# A helical minibinder against a Caenorhabditis arrestin-like domain

We started with a helical binder of 72 residues, set against the N-terminal domain of an arrestin-like protein from Caenorhabditis.

Target sequence: MFANISQSCIHYDCPHYFPGDIVTGTIVLHFEKDLRASRLKISWRGDVLATHIRGDNGEHHKSFSYFSDHTIAWRADNGLNKLPAGHHRFPFSFQLPEKLLPSYSPKPPATGYVRYFVSVKIVRPMRINYFVRKNFLVAKQSELPSYSSFDRMPPPNYEE

Starting binder: MSKQYELFSTPENREILRWMYINAEGFTEEQAEAEIDKHARAPSPDFDWLLKEYKQSLEELRQEYEAWKRSQ

Backbone model:
């Protein structure tokens, strides 16, 4: 039987994070049989969709990533291509940039978004790969009593 | 129907997936067709992101299929 993994396998340690935090969590998987697989890749990404105001000569959309990186959490021995049956746990940890917009999912008719997520890809030779992702929330950073940071806010990173 | 169903239902992609299920998973042709339909019809709430991943995975599988054909 062939089936995708579920996003429920992605466990974040906190219900939300702030810019500059370290995001931590665990990928928890269970397979009843050995899985043909060569590697398990954990990725993390922050994406922005900026939109032009509606009601004009059509909408214009521009997207970019604040960050996009990955790690290989598991790799099969050469030639074996086997992720054994049973329980697997793969911890992850990564540093958020210090300057990020908060997570944003507008109510219609507004468009655009700011989304942050971890994704898992299991690369499977001679098979369809498995993929899943799960959002995490980045909250607005609380203002701190610090005058040095008060007047300066860097622009978001733009990557195209 | 859905963009997911359309992707898995092109003649080219069905041929590749049928080959995969028969040769890699040991299915009968009937079992392969049923599994392809099941997968193509499954809800995919994250489809726009999954579409890109599925297209890449299908292309990798197509390359394996073409290599297998040459080795016959």

The binder's second and fourth helices met a target loop running from Arg124 to Asn129. The fourth helix continued along the adjoining strand, past the target's Phe131 and Arg133, while the second and third reached Phe2 at the target's N-terminus. Every structure and outcome here was computed, and none has been tested at the bench. Each design was compared with the baseline, the best design up to that point.

## The fourth helix and its neighbours

Our first design combined E53D and Q56M, and it was predicted to bind far worse. In the binder's fourth helix, Glu53 had rested against the target's Phe131, while Gln56 only grazed Lys121. The variant could not be placed with confidence. Aspartate keeps the charge but is shorter, so lost reach is one possible explanation.

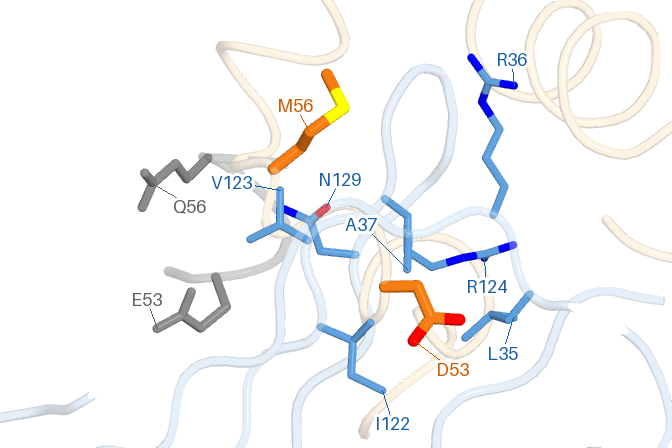
E53D and Q56M near the target's Val123, Arg124 and Asn129, with old side chains in gray, new ones in orange and target residues in blue. Here and below, any dashes link polar atoms that lie close in one sampled model; only those that persist from model to model count as bonds in the text.

With D46E and L58F, the modelled interface deteriorated. Asp46, in a binder loop, had formed a salt bridge with the target's Arg133; the longer glutamate instead hydrogen-bonded to the backbone of Gln7. Phe58 kept leucine's contact with the target's Ile128. Elsewhere, the binder's Trp49 left Ser119 and Phe131 and met Asn135, suggesting that the packing along the strand had slipped.

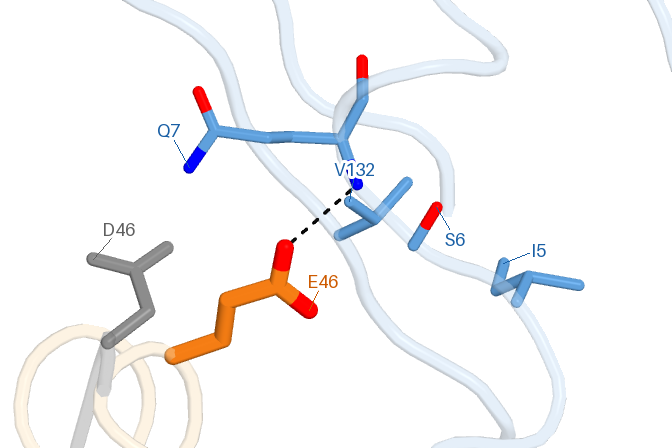
D46E beside the target's Ile5, Ser6, Gln7 and Val132.

Y21L together with L61F was predicted to impair binding severely. Tyr21, in the second helix, had touched the target's Phe2, and Leu61, in the fourth, had nestled against Met126 and Ile128. No reliable pose emerged, so we could not tell whether the lost ring or the added one mattered more.

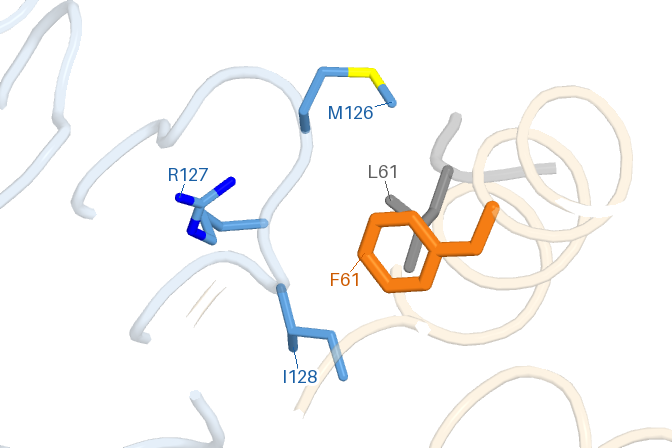
L61F with the target's Met126, Arg127 and Ile128.

The design carrying W49M and Y54F was predicted to bind worse. The broad ring of the binder's Trp49 had covered the target's Ser119, Phe131, Val132 and Arg133, whereas methionine reached only Arg133. Tyr54 had hydrogen-bonded to the target's Asn4 and lain against Ile128 and Phe131; here Phe54 touched only Met1. Both fourth-helix positions had let go of Phe131.

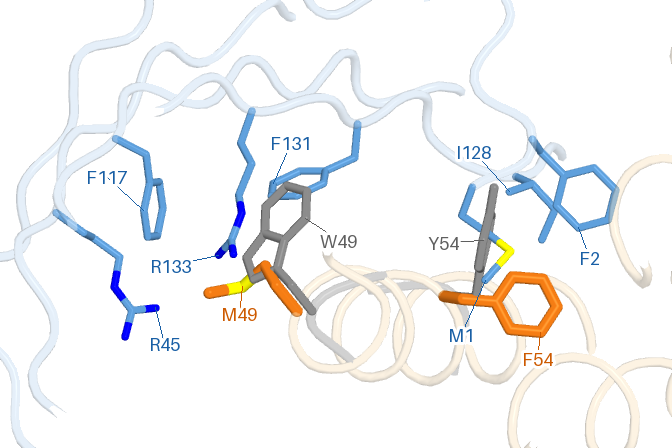
W49M and Y54F among the target's Met1, Phe2, Ile128, Phe131 and Arg133.

When Y54F was paired with E25Y, the modelled interface improved. In the second helix, Tyr25 gave up glutamate's salt bridge to the target's Arg127 but still leaned on that residue and also reached Met1. Phe54 lost the hydrogen bond to Asn4, kept Ile128 and Phe131, and added Phe2, a greasy setting that should suit a ring without a hydroxyl. The same swap had appeared in the previous design, so its partner evidently mattered. Both swaps were carried into the new baseline.

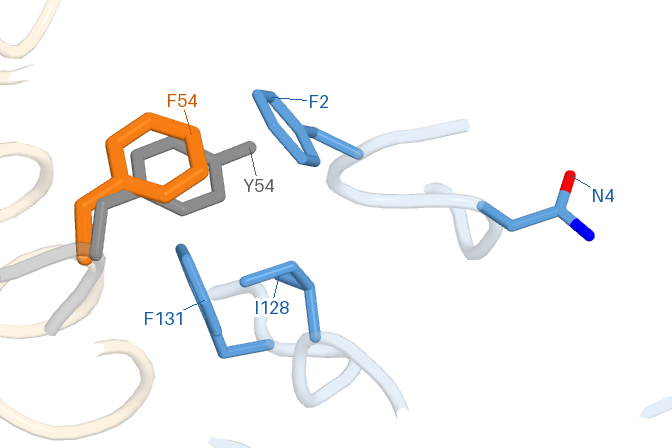
Y54F with the target's Phe2, Asn4, Ile128 and Phe131.

## Around the target's Ile128 and Phe131

M20I and F27M left predicted binding about the same. Met20, in the second helix, had stretched across the target's Met126, Arg127 and Ile128, while isoleucine reached only Met126. In a binder loop, Met27 dropped phenylalanine's contact with the target's Met1. Gains may have offset such losses: the binder's Tyr21 now met Ile128, and Tyr25 hydrogen-bonded to that residue's backbone. We kept the baseline.

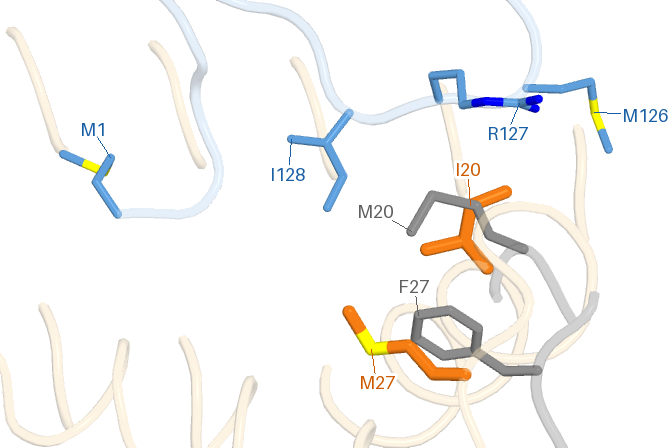
M20I and F27M near the target's Met1, Met126, Arg127 and Ile128.

Next came W49L with L50Y, a pair predicted to impair binding. Like methionine before it, leucine at binder position 49 held only the target's Arg133. Tyr50 kept the old contact with Phe131 and added Val132, but the salt bridge from the binder's Asp46 to Arg133 disappeared. A ring one position along apparently could not stand in for the tryptophan.

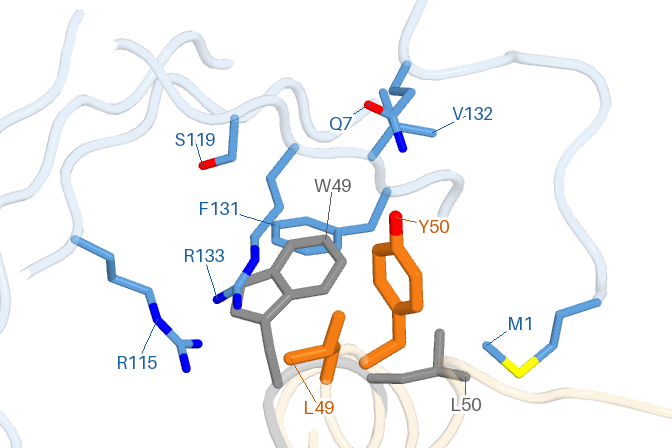
W49L and L50Y by the target's Ser119, Phe131, Val132 and Arg133.

The modelled interface deteriorated sharply with L50M and F54D. The binder's Leu50 had touched the target's Phe131, and Phe54 had sat among Phe2, Ile128 and Phe131. No convincing placement was found. Putting a charged aspartate into that hydrophobic cluster was the likelier cause, although the swaps were not tested separately.

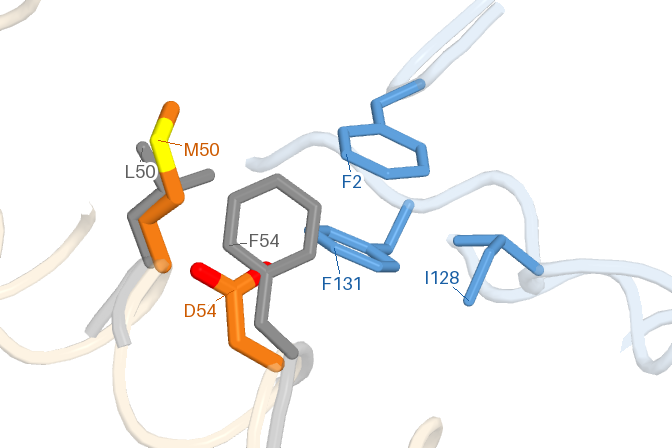
F54D and L50M with the target's Phe2, Ile128 and Phe131.

A design with Y21L and A24Y was predicted to bind much worse. In the second helix, Tyr21 had only brushed the target's Met1 and Phe2, while Ala24 lay against Met126 and made a backbone hydrogen bond to Arg127. The variant's pose was uncertain. So close an approach may leave no room for tyrosine, though Y21L could also have contributed.

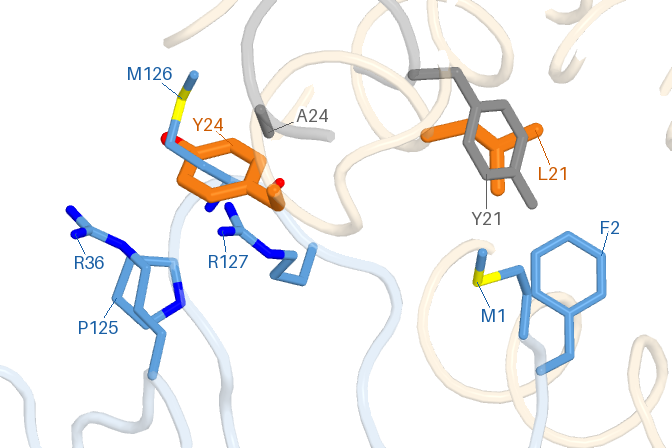
A24Y and Y21L near the target's Met1, Phe2, Met126 and Arg127.

## The target's loop and N-terminus

Two glutamines, L17Q and E60Q, were predicted to improve binding. Leu17, in the second helix, had contacted the target's Phe2 and Ile128, whereas Gln17 hardly reached Phe2. In the fourth helix, Glu60's hydrogen bond to Asn129 gave way to glancing contacts with Arg124, Pro125 and Asn129. These lighter contacts did not explain the gain, though the binder's Lys52 no longer sat near the target's like-charged Arg45, which may have helped. This design became the baseline.

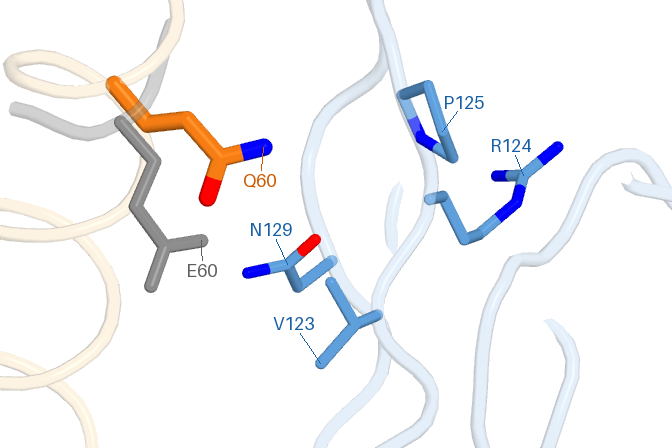
E60Q beside the target's Val123, Arg124, Pro125 and Asn129.

M20I returned alongside W49Q, and the design was predicted to bind far worse. The binder took a different pose, with Ile20 against the target's Pro91 and Phe92, away from the Met126 loop. Gln49 kept no lasting contact where tryptophan had covered the strands. Since M20I had been tolerated in another pairing, suspicion fell mainly on the loss of the tryptophan.

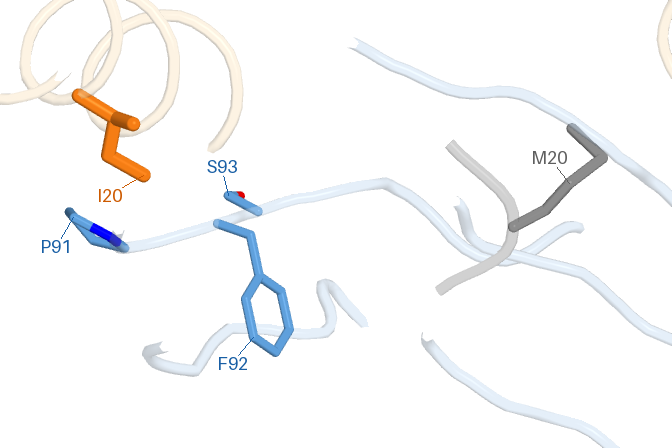
M20I with the target's Pro91, Phe92 and Ser93.

Q17F and H39Q caused a large deterioration in the modelled interface. Phe17 regained the contact with the target's Ile128 that glutamine lacked. In the third helix, Gln39 traded histidine's packing against Phe2 for a hydrogen bond to the backbone of Met1. Meanwhile the binder's Phe54 lost Phe131, and Leu61 lost Arg127 and Ile128, so the new contacts seemed to come at the expense of the fourth helix.

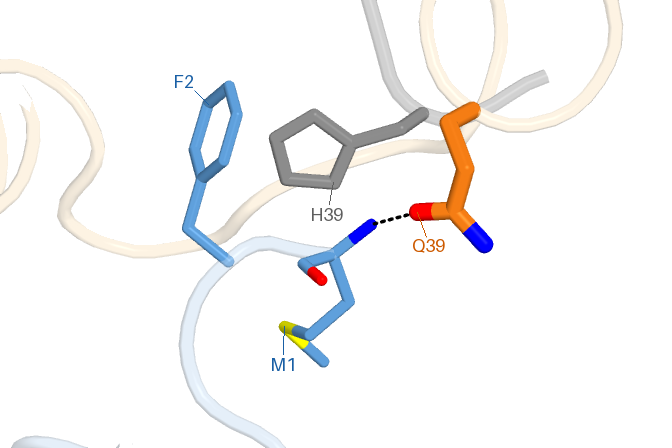
H39Q next to the target's Met1 and Phe2.

Combining E53K with L58W was predicted to impair binding heavily. In this baseline the binder's Glu53 formed a salt bridge with the target's Lys121 as well as touching Phe131, while Leu58 just skimmed Ile128. The variant had no dependable pose. Lysine would set a positive charge beside Lys121, and the bulky tryptophan might have crowded the helix's packing.

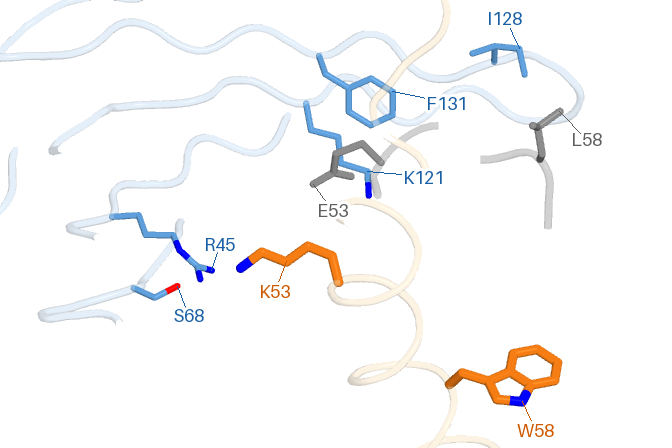
L58W and E53K among the target's Arg45, Lys121, Ile128 and Phe131.

The design with Y25H and L61M was predicted to bind far worse. The binder's Tyr25 had leaned on the target's Arg127, and Leu61 had fitted against Met126, Arg127 and Ile128. The complex could not be modelled confidently. Both swaps look mild, but a smaller ring and a more flexible chain might each have loosened the hold on this loop.

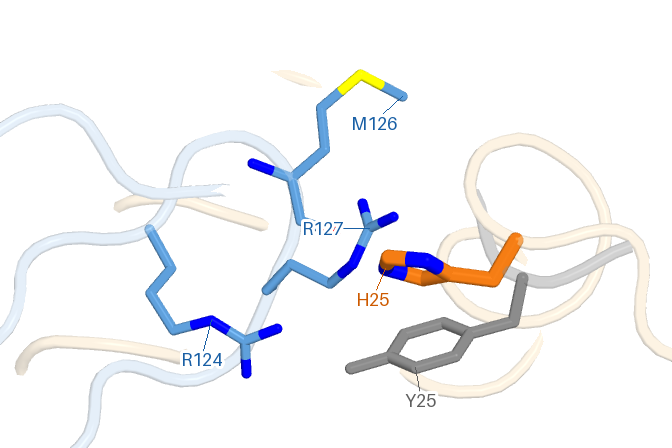
Y25H near the target's Arg124, Met126 and Arg127.

With M20L and K38Q, the modelled interface deteriorated greatly. The binder's Met20 had spanned the target's Met126 through Ile128, while Lys38, in the third helix, had no persistent contact. No trustworthy pose remained. Leucine may fit the loop poorly, but isoleucine had once been tolerated here, and the contacts left the size of the loss unexplained.

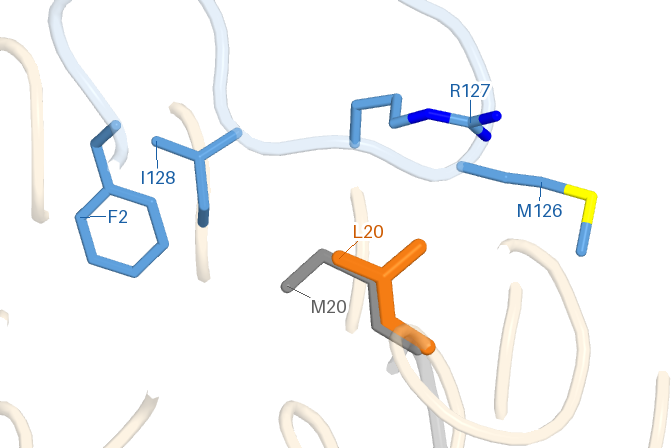
M20L with the target's Phe2, Met126, Arg127 and Ile128.

## The rim of the interface

F8Y plus E53L was predicted to bind much worse. Phe8, in the binder's first helix, had rested on the target's Phe2, and Glu53 had paired with Lys121. The variant's placement was unreliable. Leucine cannot form that salt bridge, and the added hydroxyl at position 8 may have suited its hydrophobic neighbour poorly.

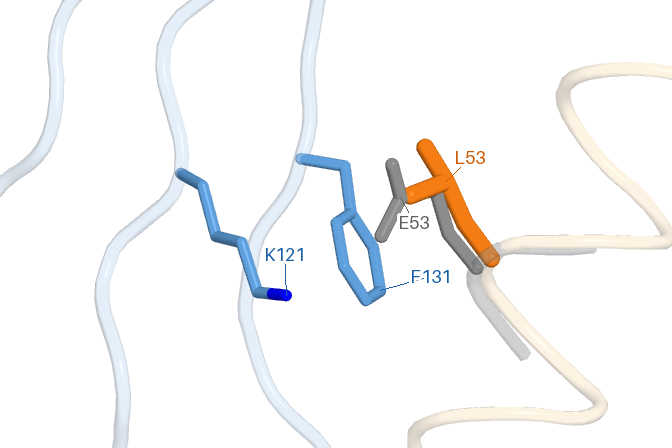
E53L beside the target's Lys121 and Phe131.

The swaps D46T and E64R were predicted to impair binding severely. The binder's Asp46 had paired with the target's Arg133, while Glu64, late in the fourth helix, lay against Met126 and hydrogen-bonded to its backbone. No clear pose was found. Removing acids and adding an arginine plausibly worked against this positively charged surface.

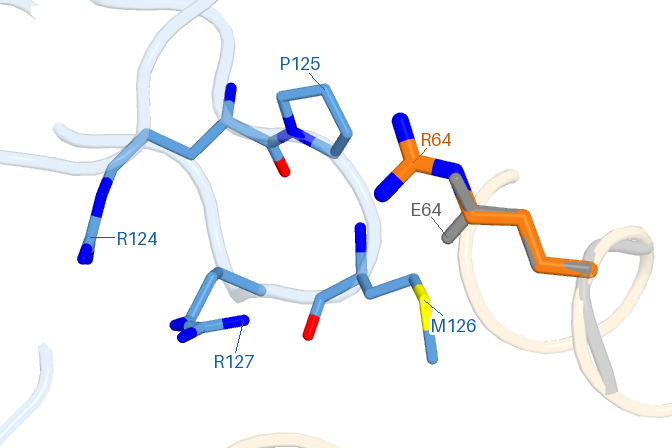
E64R near the target's Arg124, Pro125, Met126 and Arg127.

Y21K with S57A made the modelled interface deteriorate sharply. The binder's Tyr21 had only grazed the target's Phe2, but Ser57 had touched Ile128 and hydrogen-bonded to the backbone of Asn129. The variant did not settle into a credible pose. Alanine lacks serine's hydroxyl, although every design that replaced Tyr21 had fared badly, so that swap could equally have been responsible.

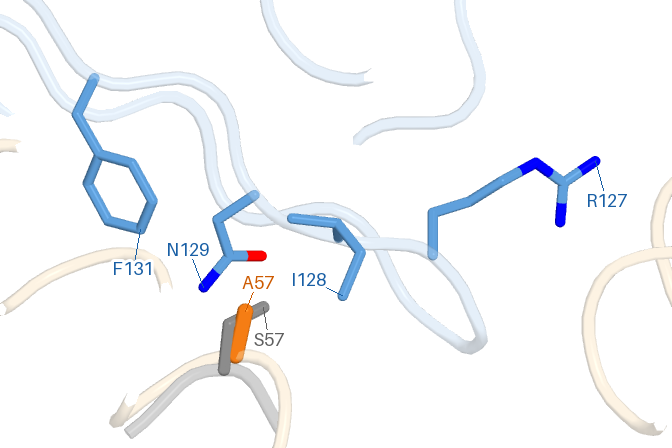
S57A with the target's Arg127, Ile128, Asn129 and Phe131.

## What this target wants

The best design overall carried L17Q, E25Y, Y54F and E60Q. It was predicted to bind far better than the starting design, with a confidently modelled interface.

Final binder: MSKQYELFSTPENREIQRWMYINAYGFTEEQAEAEIDKHARAPSPDFDWLLKEFKQSLEQLRQEYEAWKRSQ

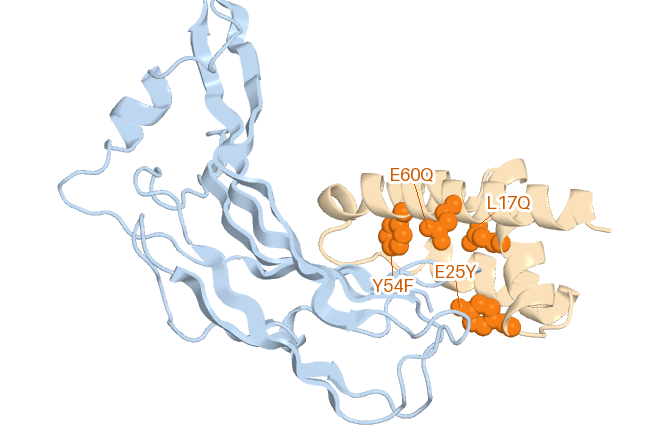
The whole final complex, with the target in pale blue, the binder in pale orange and side chains that differ from the start as orange spheres.

Because the swaps came in pairs, preferences at single positions remain inferences. The predictions favored a hydrophobic centre on the binder: tryptophan at 49 across the target's strands, leucine at 50 against Phe131, and phenylalanine at 54 among Phe2, Ile128 and Phe131. Around the target's Met126 loop, they favored Met20, a small Ala24, an aromatic Tyr25 and Leu61, while the binder's Phe8 and His39 met Phe2.

The favored polar contacts were the binder's Asp46 with Arg133, Glu53 with Lys121, and Ser57 and Glu64 with the loop's backbone. Neutral glutamine suited binder positions 17 and 60, despite making little contact.

The predictions argued against shrinking the binder's Trp49, putting a charge at 54, adding bulk at 24 or 58, and replacing Tyr21 or Leu61. They also argued against altering the acids at 46 and 53, where even designs that kept the charge but changed the length were predicted to bind worse.